# Side-chain substitutions in a minibinder for a G-D-S-L lipolytic protein

The target was a bacterial lipolytic protein of the G-D-S-L family.

Target sequence: MAENEKPVLLALGDSLTAGYGLDMGKAWPEQVQEMLQKDGYDMRVVNAGVSGDTSAGGLARLDWALQDKPAYAVVALGANDMLRGLAPETMQRNLEAILTRLEQQGVCALLAGMHAAPNLGRDYVQRFNAVFPRLAEKHGAYFYPFLLQDVAAESDLNLGDGIHPNEAGARIIAERLYPLIEKMIKQGCPAR

Starting binder: VKSPDSSYKRAARRKDGTLLQVKYKAKDETYTVPVPVTIFYEGKVYKVKMSVKEIDELLKKFQ

A model of the two together, with the target as the first chain:
């Protein structure tokens, strides 16, 4: 009841957001909530990460996620589009639909980008990586270029699969996102 | 000072696109303790008590 009156930050993502393989409460959205509380923000973070979701999967459940009427959203999708070899242009259309819907609902957005694995070939990598900065600029979203920056390929920061962050890796993700999240909260939506 | 509950909106998806969606709040220390859960399935809403362990099993079996 009273908790529903707090401003909400929605984390819309996949297994990297859900916290695959982590103890409950240890994913990056929960660690961001702890940081917000430490700094005196009276806010609630909703973890809407779904393991395996592509950009299309995220779009399909967006209106359900928006029922919490978030003031802010972090969109972190695309890794599963890449892993399934889906066309970057299809991912772009889905992410654009998400950002457009957030704008229509007055939600301030932060787009957390993804980088394609180098072994997917130069053409795919260039087309995939370009989607995120293009959309952030077009839609006036806050932008974090690579969700896994300083975590990808670090064995001490990932689970045994070498792909999913461990608790320490999730903390670094949260630490890198937090300055932008705090900027978004203080300054509101950028001019679009 | 105790941390507040974390909020979750999770889902499972069948190959035909059918979604099972669950919403709940839980603390990280209470994996096996039942909590209030709202389940959304085929346009209906169910309010039950389930542990996060049971939620994990439900979502896995649905797929």
């Amino acid at each position: 009841m009273a908790e529903n009156e707090k401003p909400v930050l929605l984390a819309l993502g996949d297994s990297l957001t859900a916290g695959y393989g982590l103890d409950m409460g240890k994913a990056w959205p929960e660690q961001v909530q702890e940081m917000l509380q430490k700094d005196g923000y009276d806010m609630r973070v909703v973890n809407a990460g779904v393991s395996g979701d592509t950009s299309a999967g995220g779009l399909a459940r967006l209106d359900w996620a928006l029922q919490d009427k978030p003031a802010y959203a972090v969109v972190a999708l695309g890794a599963n589009d890449m892993l399934r070899g889906l066309a970057p242009e299809t991912m772009q259309r889905n992410l654009e639909a998400i950002l457009t819907r957030l704008e229509q609902q007055g939600v301030c957005a932060l787009l957390a980008g993804m980088h394609a694995a180098p072994n997917l070939g130069r053409d795919y990598v260039q087309r995939f990586n370009a989607v995120f900065p293009r959309l952030a600029e077009k839609h006036g979203a806050y932008f974090y270029p690579f969700l896994l920056q300083d975590v990808a390929a670090e064995s001490d920061l990932n689970l045994g699969d070498g792909i999913h962050p461990n608790e320490a890796g999730a903390r670094i993700i949260a630490e890198r996102l937090y300055p932008l999240i705090e900027k978004m909260i203080k300054q509101g939506c950028p001019a679009r | 000072v105790k941390s507040p509950d974390s909020s979750y909106k999770r889902a499972a998806r069948r190959k035909d696109g059918t979604l099972l969606q669950v919403k709940y709040k839980a603390k990280d220390e209470t994996y096996t303790v039942p909590v209030p859960v709202t389940i959304f399935y085929e346009g209906k809403v169910y309010k039950v008590k389930m542990s996060v362990k049971e939620i994990d099993e439900l979502l896995k079996k649905f797929q």

All structures and outcomes here come from computational predictions of the interface, not from measurements.

## 1. K9Q/D28P

The first candidate, K9Q/D28P, gave a predicted loss. The binder's K9, on its first strand, had formed a salt bridge with target D68 and packed against V46, A48 and W64, while binder loop residue D28 only grazed the target. The new complex could not be modelled reliably, and neither substitution could be blamed alone.

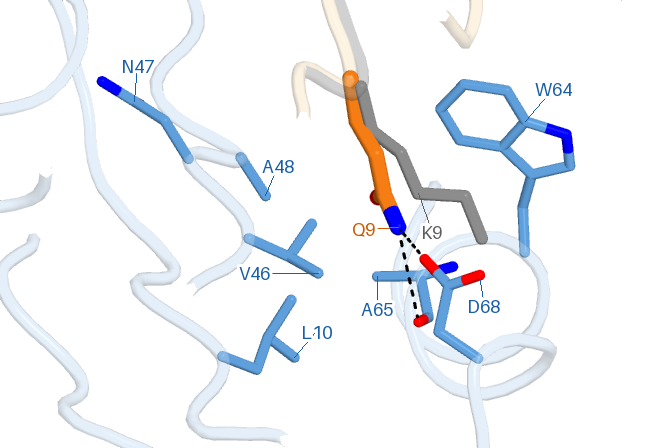
K9Q near target V46, W64 and D68, with the old side chain gray, the new one orange and target residues blue. Only one of the repeated predictions is pictured each time, with dashes for its possible hydrogen bonds; the text counts only contacts that most of the models share.

## 2. K27V

K27V brought a predicted gain and became the working design. Lysine and valine alike only brushed target M24 from this loop. Elsewhere, binder K23 gained a salt bridge to target D68, so the benefit may have been indirect.

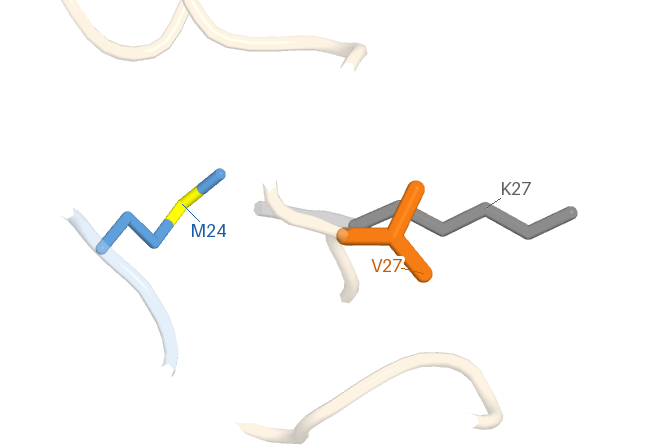
K27V beside target M24.

## 3. S7Y

With S7Y came a large predicted loss. The first-strand serine had hydrogen-bonded to target R44, rested against V46 and paired backbones with N47. The tyrosine version had no dependable placement to explain the result, and serine stayed.

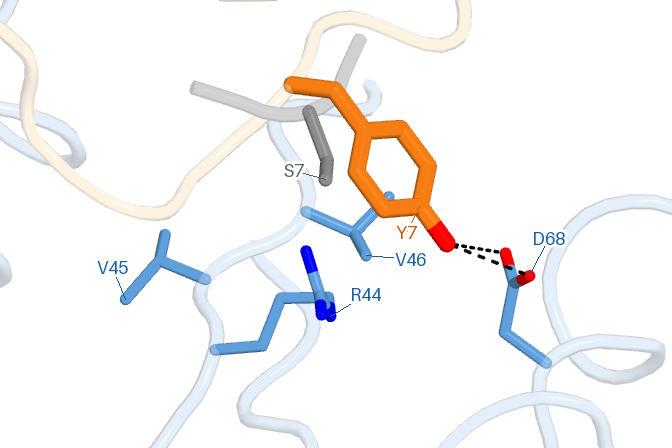
S7Y with target R44, V45, V46 and D68.

## 4. S7Y/K9L/Q21M

S7Y/K9L/Q21M also produced a large predicted loss. Leucine could not reproduce binder K9's salt bridge to target D68, and methionine replaced a second-strand glutamine that lay against target W64. The binding geometry was uncertain, and S7Y had already done badly by itself.

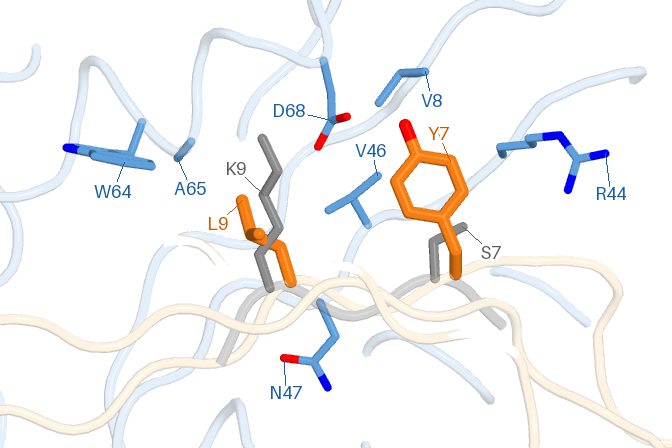
K9L and S7Y near target R44, V46, W64 and D68.

## 5. D28P

On its own, D28P led to a large predicted loss. The aspartate had only skimmed target M24 and G25, which explains little. Proline restricts the backbone and may have disturbed this version of the loop, but the model was too uncertain to tell.

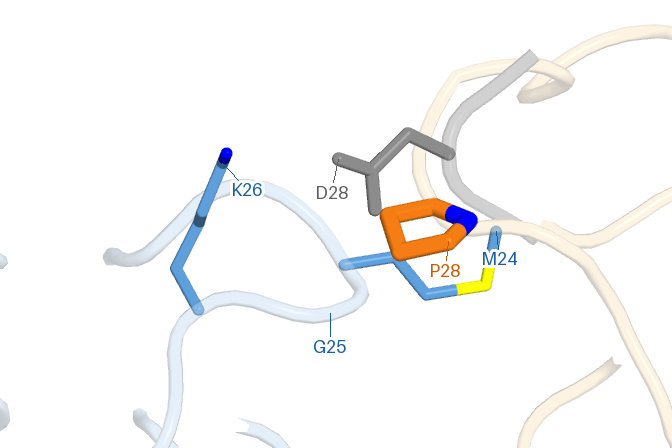
D28P, overlaid on the earlier design's pose, near target M24, G25 and K26.

## 6. K23H

K23H caused a steep predicted loss. The second-strand lysine had supplied a salt bridge to target D68. No reliable complex emerged, though histidine, being shorter and mostly uncharged, would probably be a poor partner for that carboxylate.

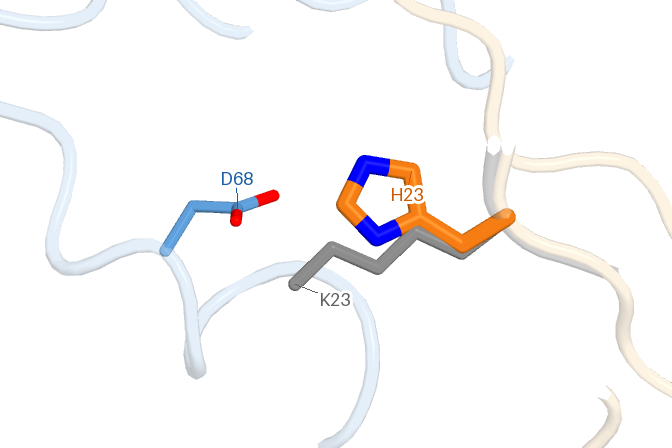
K23H with target D68.

## 7. Y8H

For Y8H, the result was a large predicted loss. The first-strand tyrosine had packed against target E30 and N47. A smaller, more polar ring may cover that surface less well, although this candidate could not be placed with confidence.

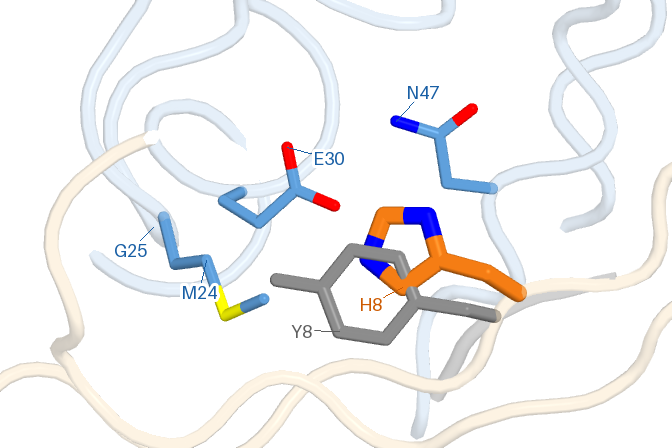
Y8H among target M24, G25, E30 and N47.

## 8. Y8M/Q21K/F40A

Y8M/Q21K/F40A suffered a heavy predicted loss. It removed the binder's Y8 ring together with Q21 and F40, which had both leaned on target W64. Without a trustworthy structure or the matching single substitutions, the effects could not be separated.

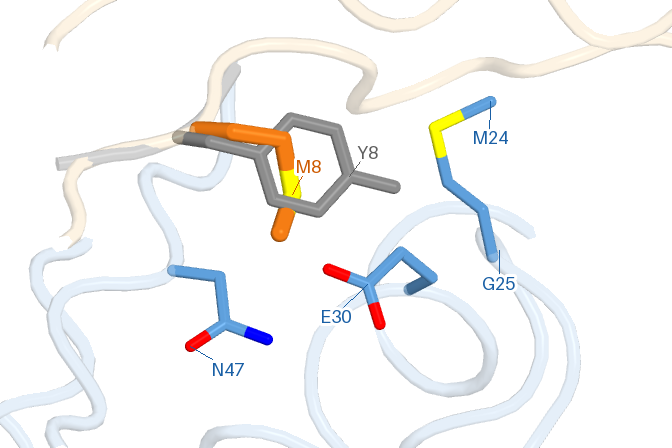
Y8M, overlaid on the earlier design's pose, with target M24, G25, E30 and N47.

## 9. V1R/Y8L

Pairing V1R/Y8L gave another large predicted loss, again with an unresolved binding mode. Binder V1 had made no consistent target contact, so suspicion falls on leucine, which lacks tyrosine's flat ring and hydroxyl.

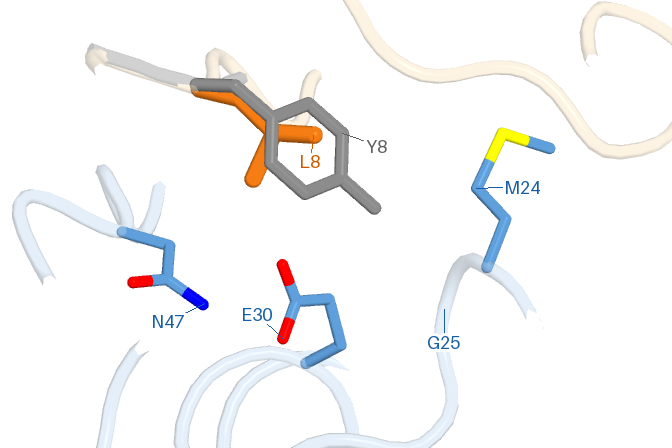
Y8L near target M24, G25, E30 and N47.

## 10. T30S

T30S yielded a predicted gain and joined K27V in the working design. This loop position made only glancing contact with target M24, with or without threonine's methyl group. Binder K9 added packing against target D68, but the contacts offer no clear explanation.

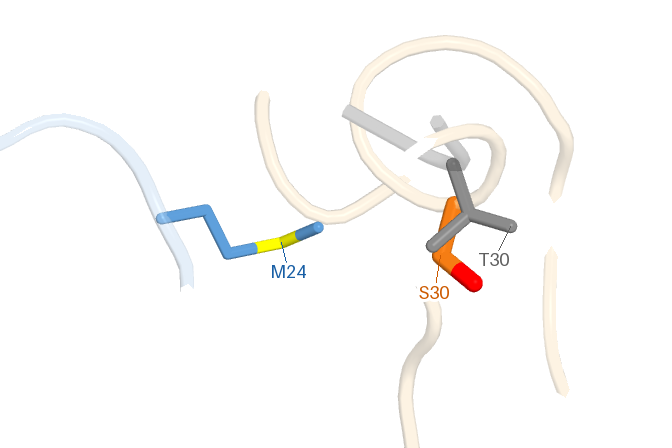
T30S beside target M24.

## 11. K9Q/F40G

K9Q/F40G delivered a predicted gain, and both substitutions were carried forward. Glutamine kept the backbone pairing with target N47 and the packing against V46 and A48. It traded the D68 salt bridge for a hydrogen bond and touched A65 instead of W64.

On the binder's third strand, glycine gave up most of F40's contact with target W64. Binder K23 now packed against that tryptophan and hydrogen-bonded to target Q67. The smaller residues may have made room for it, though neither can be credited alone.

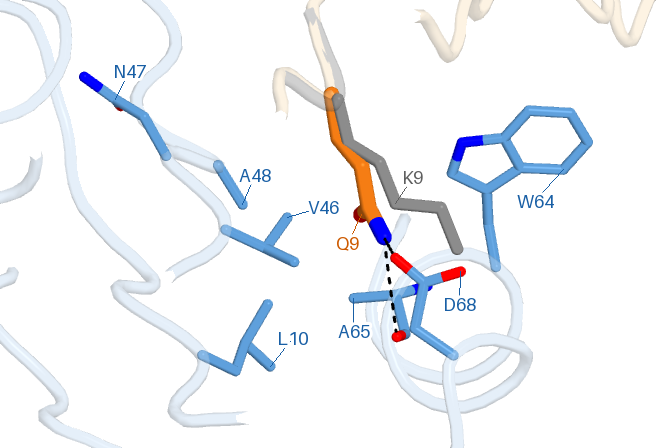
K9Q with target V46, N47, A48, W64, A65 and D68.

## 12. S7Y/Y8G/L19S

S7Y/Y8G/L19S ended in a large predicted loss. Binder Y8 had been packing against target M24, E30 and N47 and hydrogen-bonding to E30 and the G25 backbone, whereas binder L19 hardly reached target A60 and R61. Removing the Y8 side chain is a plausible cause, but no credible complex was available to check.

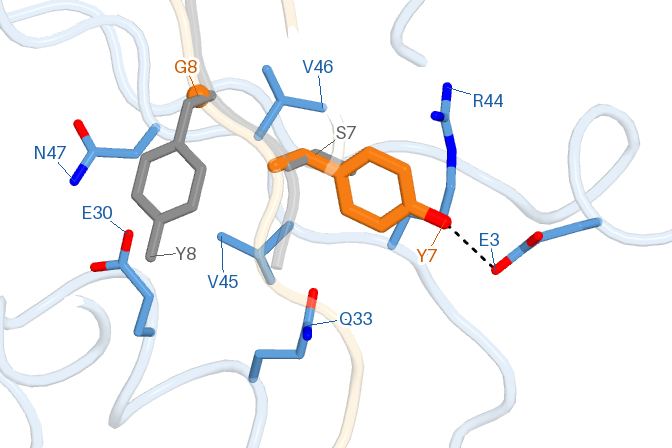
S7Y and Y8G near target E3, E30, Q33, R44 and N47.

## 13. D5E/D28P

D5E/D28P left the prediction essentially unchanged and was not kept. Glutamate at loop position 5 retained a backbone hydrogen bond to target Q33 and avoided aspartate's close approach to the negative target E3, while proline only grazed target M24. Any relief may have been offset, because binder Y8 lost its hydrogen bond to target E30 and binder K25 its packing against target R44.

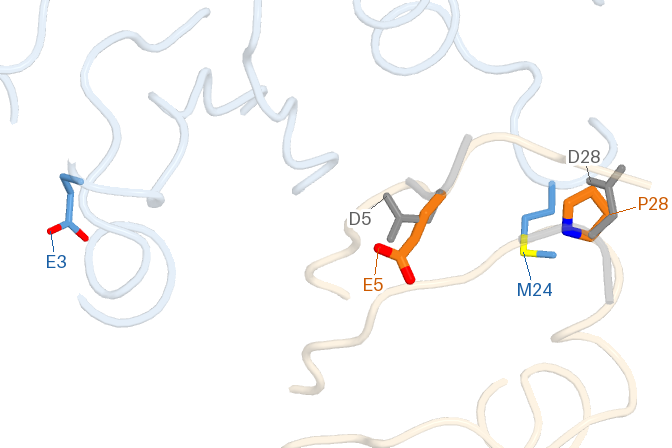
D5E and D28P with target E3 and M24.

## 14. D28P

Tried alone on the updated working design, D28P registered a predicted loss. Proline made no lasting target contact, binder D5 lost its hydrogen bond to target Q33, and binder Y8 came away from target M24. Comparison with the previous candidate suggests that D5E had cushioned the proline's cost.

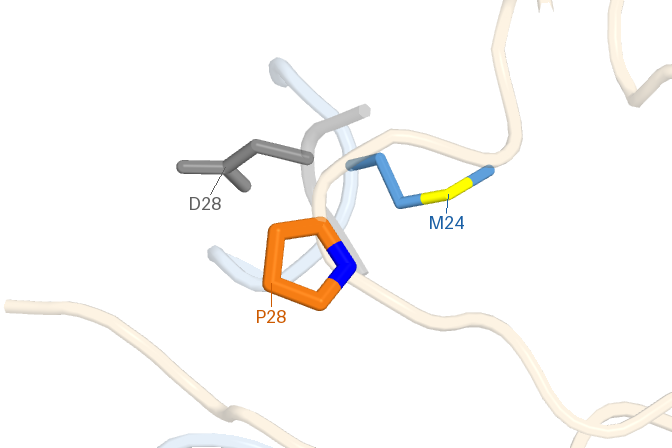
D28P beside target M24.

## 15. V45T

V45T made no appreciable predicted difference, so valine stayed. This fourth-strand position went from no regular contact to a light touch on target W64. Target E3 lost both a repulsive neighbor, binder D5, and its salt bridge with binder K25, changes that may have cancelled.

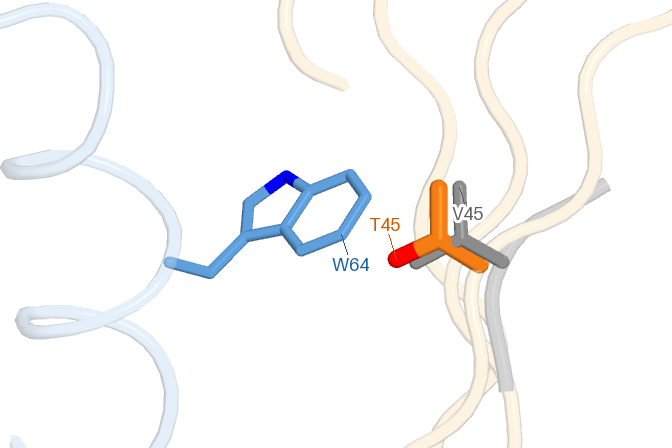
V45T near target W64.

## 16. A26W

A26W incurred a large predicted loss. Alanine and tryptophan both packed against target M24 from the second strand, so the extra bulk found no new partner. Neighboring binder K25 stopped packing against target R44, but two like-charge encounters also vanished, leaving the size of the loss unexplained.

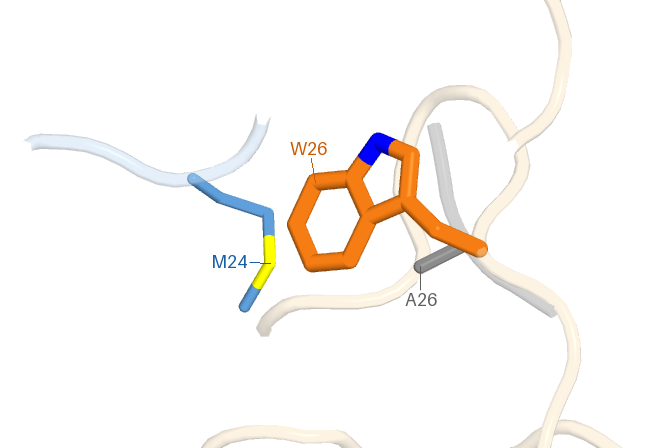
A26W beside target M24.

## 17. Y8Q/Q9E/V22I

Y8Q/Q9E/V22I came out as a large predicted loss, with no convincing bound arrangement. It removed the binder's Y8 ring and put a negative charge where Q9 had hydrogen-bonded to the negative target D68. Either could have hurt, while binder V22 had scarcely met target W64.

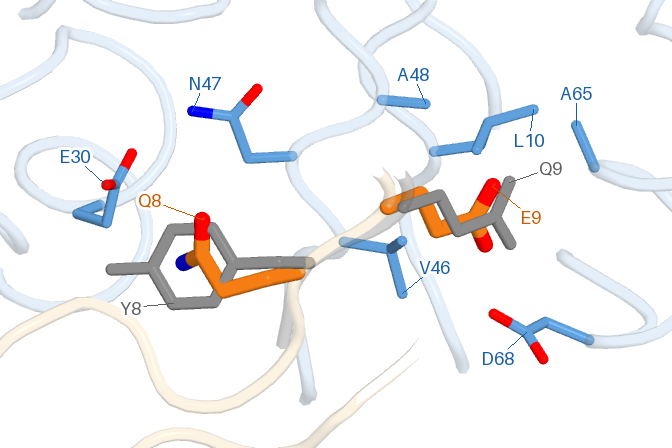
Q9E and Y8Q, overlaid on the earlier design's pose, near target E30, N47 and D68.

## 18. S7Y/V27T/D28P

S7Y/V27T/D28P produced a predicted gain and became the working design. Tyrosine preserved the backbone pairing with target N47 and the packing against R44 and V46. It gave up serine's hydrogen bond to R44, but reached target Q33 and E3 and hydrogen-bonded to the latter.

Binder P28 now packed against target M24 as binder A26 ceased to, and T27 stayed as peripheral as valine had been. S7Y and D28P had each lost alone, so their value apparently depended on the surrounding sequence. No single substitution can claim the gain.

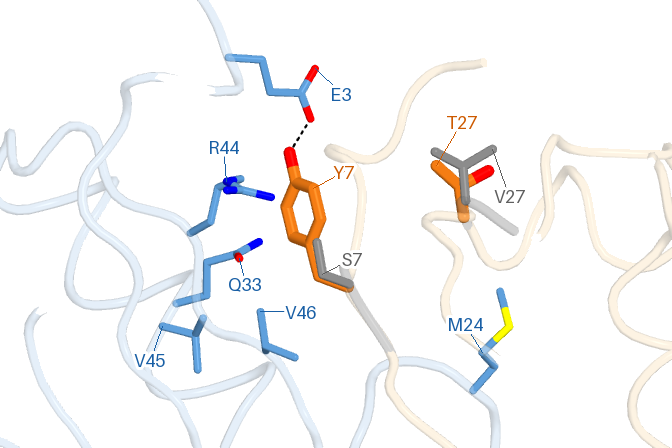
S7Y and V27T with target E3, M24, Q33, R44 and V46.

## What this target wants

Candidate 18 was the best overall, a large predicted gain over the start, from which it differed by S7Y/K9Q/K27T/D28P/T30S/F40G. Its interface was modelled with confidence.

Final binder: VKSPDSYYQRAARRKDGTLLQVKYKATPESYTVPVPVTIGYEGKVYKVKMSVKEIDELLKKFQ

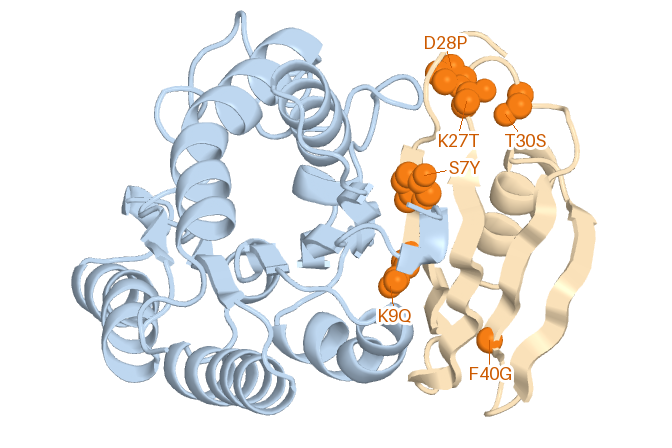
The final complex, with the target pale blue, the binder pale orange and side chains that differ from the start as orange spheres.

The predictions favor a first strand that pairs backbones with target N47 through binder positions 7 and 9. Between them they favor Y8, which offers both a ring for packing and a hydroxyl for hydrogen bonds, and every candidate that replaced it lost heavily. Position 9 suited lysine or glutamine, both able to donate a hydrogen bond to target D68. Position 7 accepted serine, or tyrosine in the final combination.

On the second strand, the predictions favor a long, positive K23 beside target W64, Q67 and D68. Binder Q21 also packed against W64, and salt bridges ran from binder R13 and K25 to target D53 and E3, respectively, although none of these three was varied alone. Target M24 was covered by binder Y8, P28 and V52.

The predictions argue against histidine at binder position 23, tryptophan at 26 and, less certainly, leucine or glutamate at 9. They support Y7 and P28 only in context, since substitutions that lost separately were part of a predicted gain once their neighbors had changed.